Tuning a minibinder against phenolic acid decarboxylase

The target is a eukaryotic phenolic acid decarboxylase: MSYQPLIGVDAAQVPQEEFDQELKNKHFQYTYDNGWKYEFHVPNDKRIVYSIHGGPMAGRHNFQTCYYQRVRKNLWQVNWLEETGTVVSLILDIENKRITTFMAFSQGHWEHPEQAHGDKREDLERWRELSRIGIATNRYLITEQASIDEIFEGRGDLPDISLDLPTL

The starting design is a helical minibinder of 75 residues: GFDLPREFEEAYEQANEEEREYLRRLMGRIQRQFERGMEQADAEESREGLRRMHEATLESLLIHFMEIVEERRRQ

A model of the two together, with the target as the first chain:
Amino acid sequence: MSYQPLIGVDAAQVPQEEFDQELKNKHFQYTYDNGWKYEFHVPNDKRIVYSIHGGPMAGRHNFQTCYYQRVRKNLWQVNWLEETGTVVSLILDIENKRITTFMAFSQGHWEHPEQAHGDKREDLERWRELSRIGIATNRYLITEQASIDEIFEGRGDLPDISLDLPTL
Amino acid sequence: GFDLPREFEEAYEQANEEEREYLRRLMGRIQRQFERGMEQADAEESREGLRRMHEATLESLLIHFMEIVEERRRQ
């Protein structure tokens, strides 16, 4: 079932063997240098599931279609678009346990963080309303870096998100 | 939260120079991010959102700093 706001996607297939060995089913917990605390799980090469534990968005739970690109062994670019209109791209450096992230917050997400809070399974329409605030170039841009605190396999205590649930 | 003066002061006094330099650098970065956002905001609602984001980010940085110092001292 397509999610109508996308014009389309032109993403290369991941190198499957390397994805399976280096990233599939991996779980990362990390703390940005500014104290923002995140975690995400990679259930397959099309999905990311994440939760936020520290910072202004603490308590937020989300999942997205995710576009993985391998830069080299254990070094990946991880990219997604959110229903709020926010775009995230991060470099996941597994060897050095660092994350480098570009975040282009939509105007609505950045200016109304309390309305971007919550869980997509329950709050989807509220998040979509934020994407309608302002024009496409009204963005708050952040670059941040983080240290990976823990790497393990499995979902951990993240919610079990059906792969059938539609998402951007 | 934003007001963690006693625990923060104790952690700062126990921090080494690398940890203090880290805090100064990150405090400067988040202050500059806040100031740039405030310059670009064209409505009071937007400015209120930026203040809330700034306060929450500052709180998270101070907590993270205290955790860094605490972890080092336990090793």

The binder's third helix lies across the target's N34, G35, W36 and P56 and reaches a helical patch running from W110 to E114. Its second helix meets the target's D33, N34, Y140 and E144. Every structure here, and every gain, loss or tie, comes from computation rather than measurement. Mutations are always in the binder, and each design is compared with the reference, the best design up to that point.

1. What does T57H do? T57, in the third helix, rests against the target's N34 and W36 and hydrogen bonds to W36. Result: The design scores far below the reference, with no reliable binding pose. A histidine ring may be too bulky for the space threonine fills.

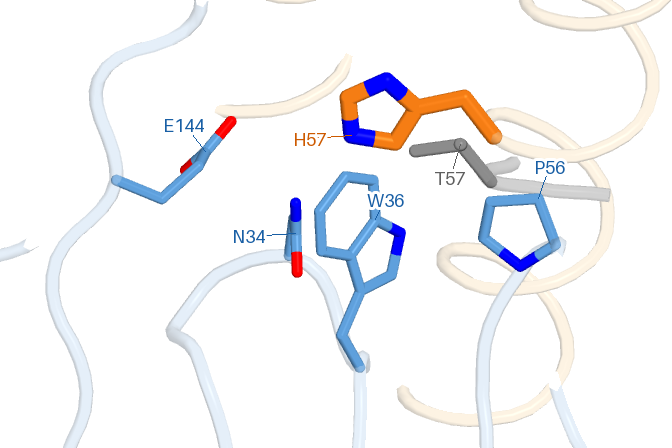
T57H near target N34, W36, P56 and E144, with the old side chain gray, the new one orange and target residues blue. These views use one predicted model apiece and draw its polar contacts as dashes; the text goes by what most predictions agree on, which may be fewer bonds.

2. How does S60T fare? One turn along, S60 sits against the target's G35 and hydrogen bonds to the backbone of target N34. Result: It is strongly disfavored by the calculation, and the binder's placement becomes uncertain. Threonine keeps the hydroxyl, but its extra methyl may not fit so close to the target's backbone.

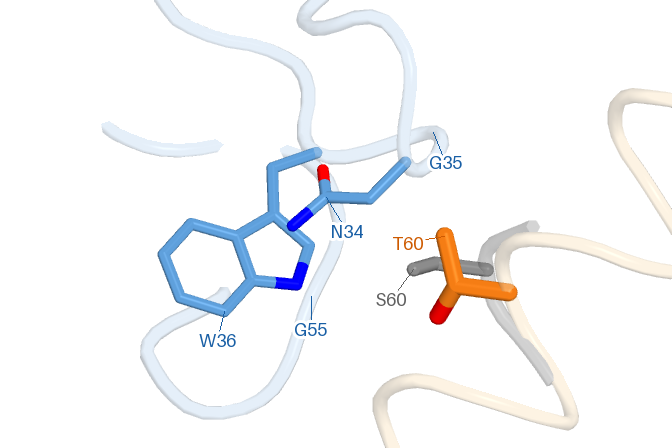
S60T beside target N34, G35, W36 and G55.

3. What about R52Y? R52, earlier in the same helix, forms a salt bridge with the target's E114. Result: The mutation is predicted to boost binding and joins the reference. Tyrosine lies against target P56, P113 and E114 and hydrogen bonds to the P56 backbone. Aromatic rings pair well with proline, and this broader contact probably outweighs the lost charge pair.

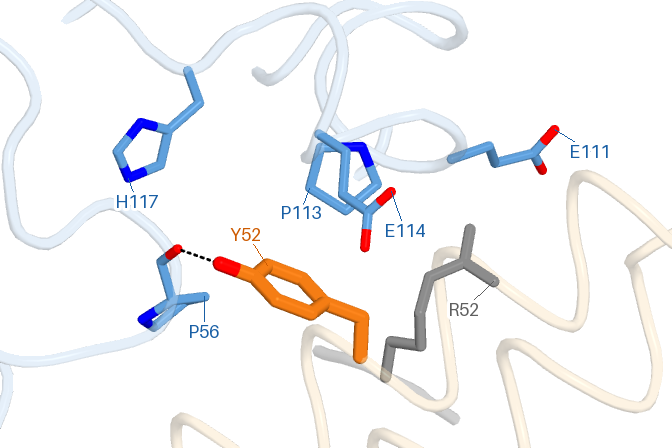
R52Y with target P56, E111, P113, E114 and H117.

4. What happens with S60A? This removes the serine hydroxyl that bonds to the backbone of target N34, next to G35. Result: The design falls far below the reference, and no convincing complex emerges. In this version of the interface, the hydrogen bond may be needed to hold the helix in place.

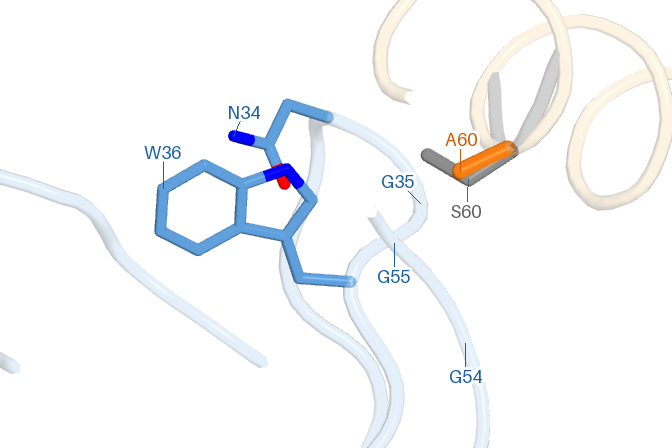
S60A overlaid on the reference pose, near target N34, G35, W36, G54 and G55.

5. How does T57D compare? Aspartate replaces the threonine that touches target N34 and bonds to target W36. Result: It is expected to hurt badly, leaving no dependable pose. Though similar in size, aspartate lacks threonine's methyl and hydroxyl, and its charge is probably costly to bury.

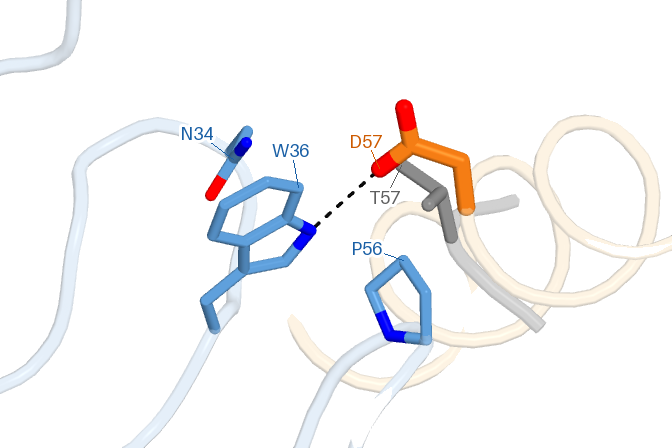
T57D among target N34, W36 and P56.

6. What is the effect of L61E? L61, in the third helix, leans on target N34, and their backbones share a hydrogen bond. Result: The change is predicted to be severely deleterious, and the docking is no longer trustworthy. Glutamate may pack less well than leucine, and it would bring negative charge near target D33.

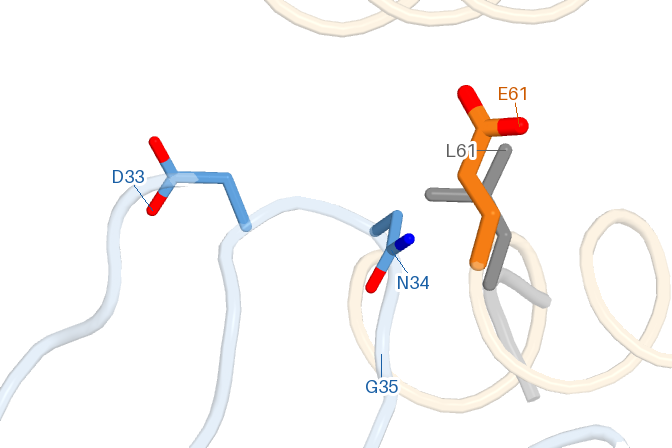
L61E next to target D33, N34 and G35.

7. How does R29I do? R29 reaches from the second helix to form a salt bridge with target E144. Result: The calculation heavily disfavors it and cannot place the binder with confidence. A short, uncharged isoleucine cannot pair with glutamate, which likely explains the loss.

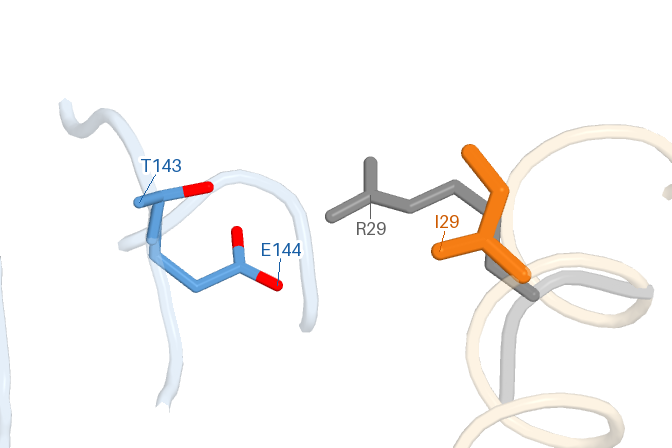
R29I overlaid on the reference pose, near target T143 and E144.

8. And R29W? A large aromatic group now replaces the arginine paired with target E144. Result: This design also scores far below the reference, without a credible pose. With both isoleucine and tryptophan faring poorly, the position seems to need arginine's charge and flexible reach more than bulk.

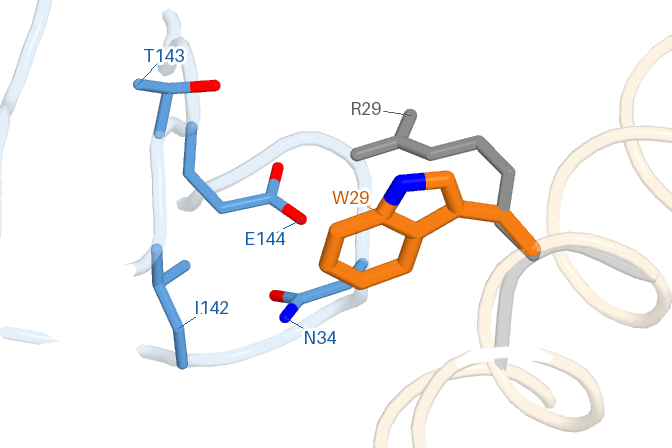
R29W overlaid on the reference pose, near target N34, I142, T143 and E144.

9. What does H64R bring? H64, farther along the third helix, lies against target T31 and G35. Result: It is favored by the calculation and is carried forward. Arginine keeps the same partners, while elsewhere binder L50 meets target Y140 and binder M53 trades target P113 for F105. Binder Q33 loses a backbone hydrogen bond to Y140. The local contacts do not explain the gain, which may reflect a small shift of the helix.

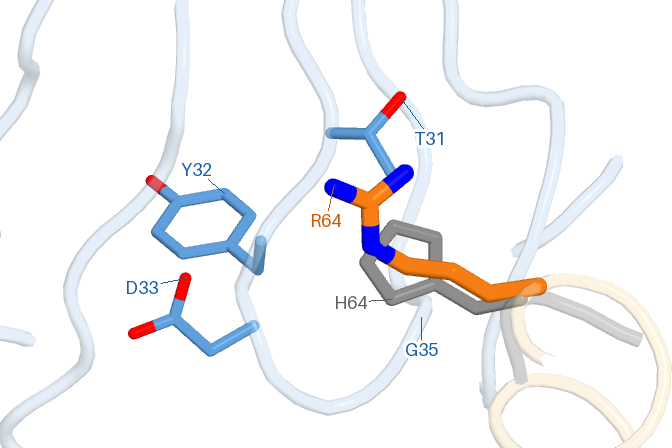
H64R alongside target T31, Y32, D33 and G35.

10. How does L61Y compare? An aromatic ring replaces the leucine that rests on target N34 and shares a backbone hydrogen bond with it. Result: The mutation is predicted to diminish binding, though less severely than L61E. Tyrosine still touches N34, but the backbone bond goes, and binder S60 switches its hydrogen bond from target N34 to G55. The larger ring probably nudges the helix aside.

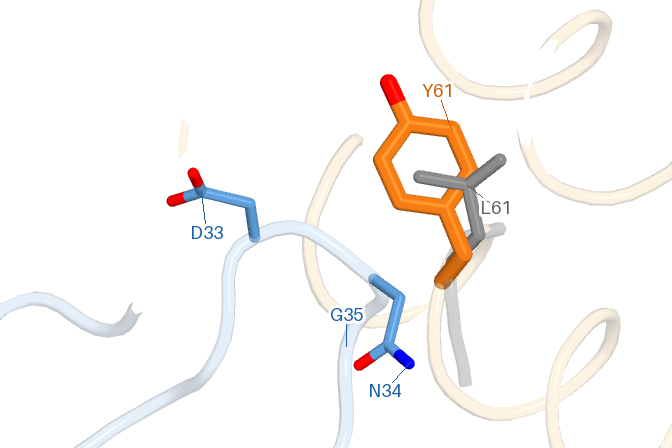
L61Y beside target D33, N34 and G35.

11. What do Q33R and R64Q do together? Q33, in the second helix, only grazes target Y140, I142 and E144, while R64 rests on target T31 and G35. Result: The pair is expected to hurt substantially. R33 gains a salt bridge to E144, and Q64 keeps the old contacts. These do not account for the drop, and neither mutation can be blamed alone.

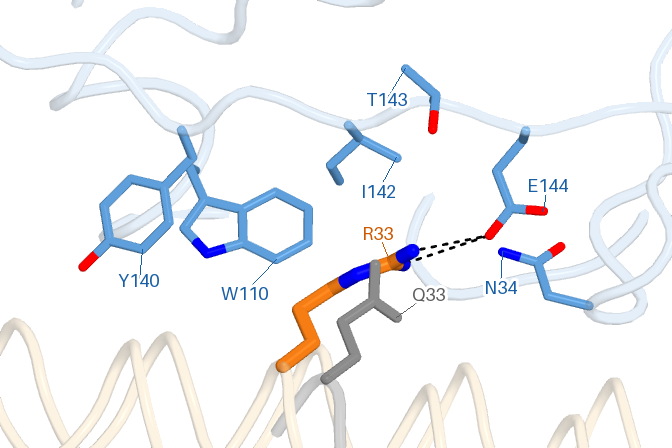
Q33R with target N34, W110, Y140, I142, T143 and E144.

12. What comes of A56L? A56, in the third helix, touches the target's P56. Result: It is predicted to be neutral, so the reference keeps alanine. Leucine touches the same proline, and binder Q33 picks up a hydrogen bond to target E144. There seems to be room for a larger side chain but little reward for it.

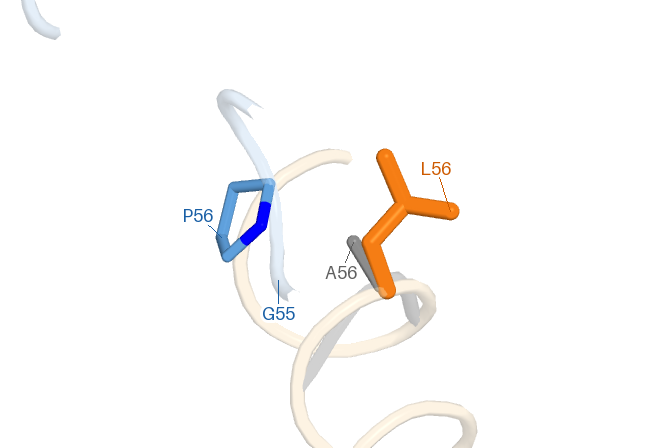
A56L near target G55 and P56.

13. How do S46E and R64F fare as a pair? S46, early in the third helix, contacts target W110 and hydrogen bonds to target E111, and R64 lies on target T31 and G35. Result: The design scores well below the reference, a large drop. E46 loses the hydrogen bond and puts a negative charge beside E111. F64 keeps the old contacts, and binder M53 regains target P113. Repulsion is a plausible cause, but the mutations are not tested separately.

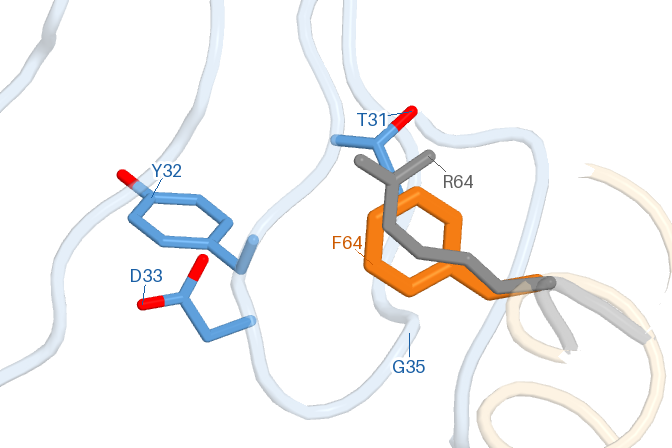
R64F against target T31, Y32, D33 and G35.

14. What about T57R? A long, positive side chain replaces the threonine nestled against target N34 and W36. Result: It is strongly disfavored, with no well-defined binding mode. Together with histidine and aspartate, this suggests a site fitted to threonine's compact shape and its hydrogen bond to W36.

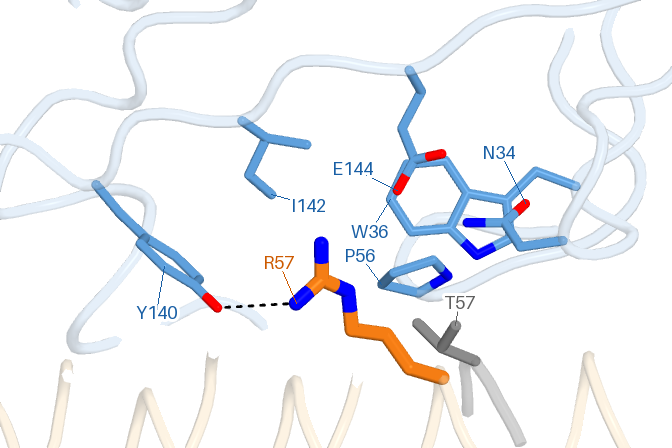
T57R amid target N34, W36, P56, Y140, I142 and E144.

15. What does L26A change? L26, in the second helix, presses against target D33. Result: The mutation is predicted to be beneficial and enters the reference. Alanine hardly reaches D33, but binder R64 gains a salt bridge with target D149, and binder S60 now bonds to the backbone of target G35 and touches G54. Binder Y52 and L61 lose their hydrogen bonds to the target's backbone. Removing bulk may let the binder settle differently.

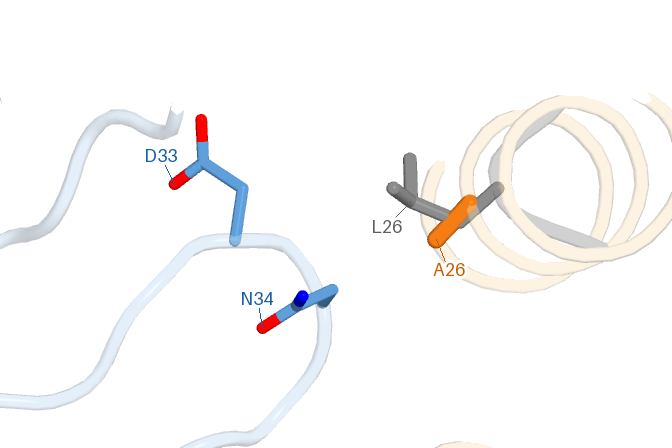
L26A near target D33 and N34.

16. What happens when S60A is paired with E71A? S60 now bonds to the backbone of target G35 and touches G54, while E71, late in the third helix, has no steady contact with the target. Result: The design scores above the reference and replaces it. A60 rests on G35, and A71 makes no lasting contact. S60A alone fared very poorly in design 4, so the intervening H64R and L26A may have made the hydroxyl dispensable. E71A could also contribute, perhaps by stabilizing the helix, so the credit cannot be assigned.

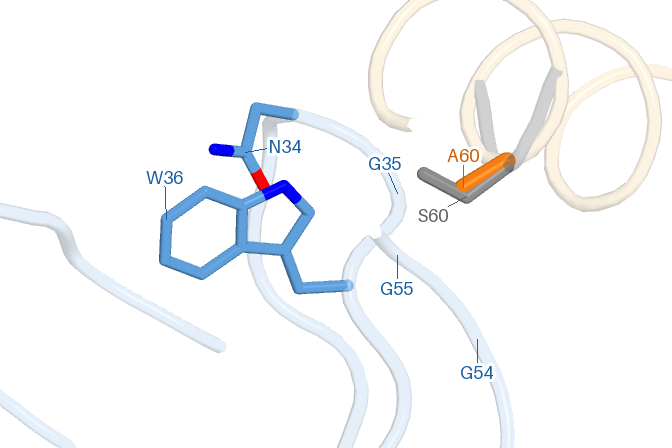
S60A with target N34, G35, W36, G54 and G55.

17. How do Y22E and T57N perform together? Y22, in the second helix, lies on target D33 and hydrogen bonds to its backbone, while T57 touches target N34 and bonds to W36. Result: The pair is predicted to diminish binding sharply, and the pose becomes unreliable. Glutamate may be repelled by D33, and asparagine may not reproduce threonine's fit. Either or both could be responsible.

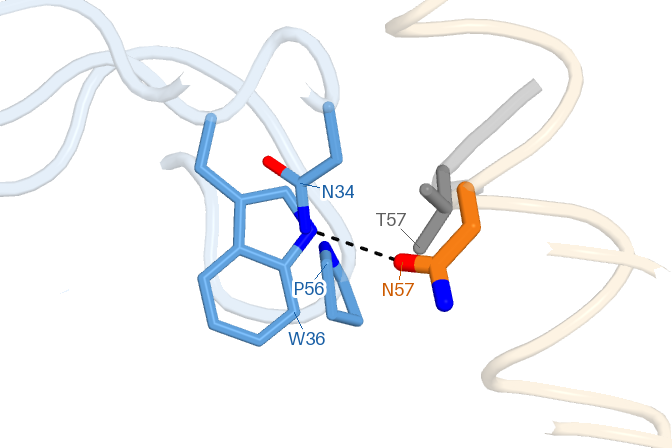
T57N beside target N34, W36 and P56.

The best overall is design 16, which carries L26A, R52Y, S60A, H64R and E71A. It scores far above the starting design and has a confidently predicted interface: GFDLPREFEEAYEQANEEEREYLRRAMGRIQRQFERGMEQADAEESREGLRYMHEATLEALLIRFMEIVEARRRQ

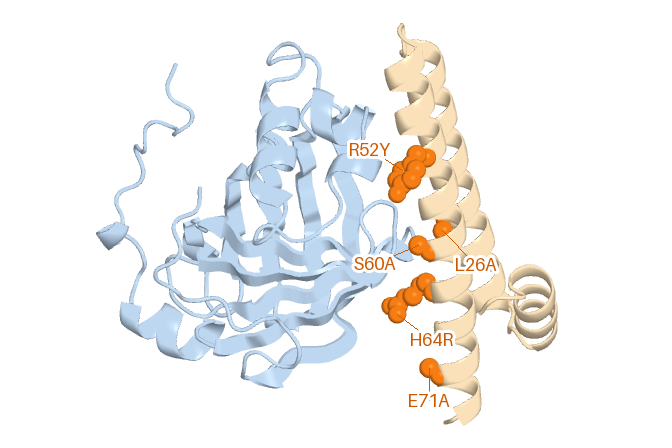
The final complex, with the target pale blue, the binder pale orange and the side chains that differ from the start as orange spheres.

What does this target want from a binder? The predictions favor a helix fitted closely against the target's N34, G35 and W36. That means threonine at binder position 57, leucine at 61 and a very small residue at 60, where the choice of serine or alanine depends on the rest of the sequence. They also favor tyrosine at 52 against the target's P56 and P113, and a small side chain at 26. Binder L50 and M53, never varied, cover the aromatic surface formed by the target's W36, F105, W110 and Y140.

Around this core, the modelled interface pairs binder R29 with target E144, binder R64 with target D149 and binder E67 with target K37. Binder Y22 and S46 supply hydrogen bonds to target D33 and E111. The predictions argue against replacing T57 or R29, enlarging position 60, or putting glutamate or tyrosine at 61. More tentatively, since the evidence comes from double mutations, they discourage acidic side chains facing the target's D33 and E111.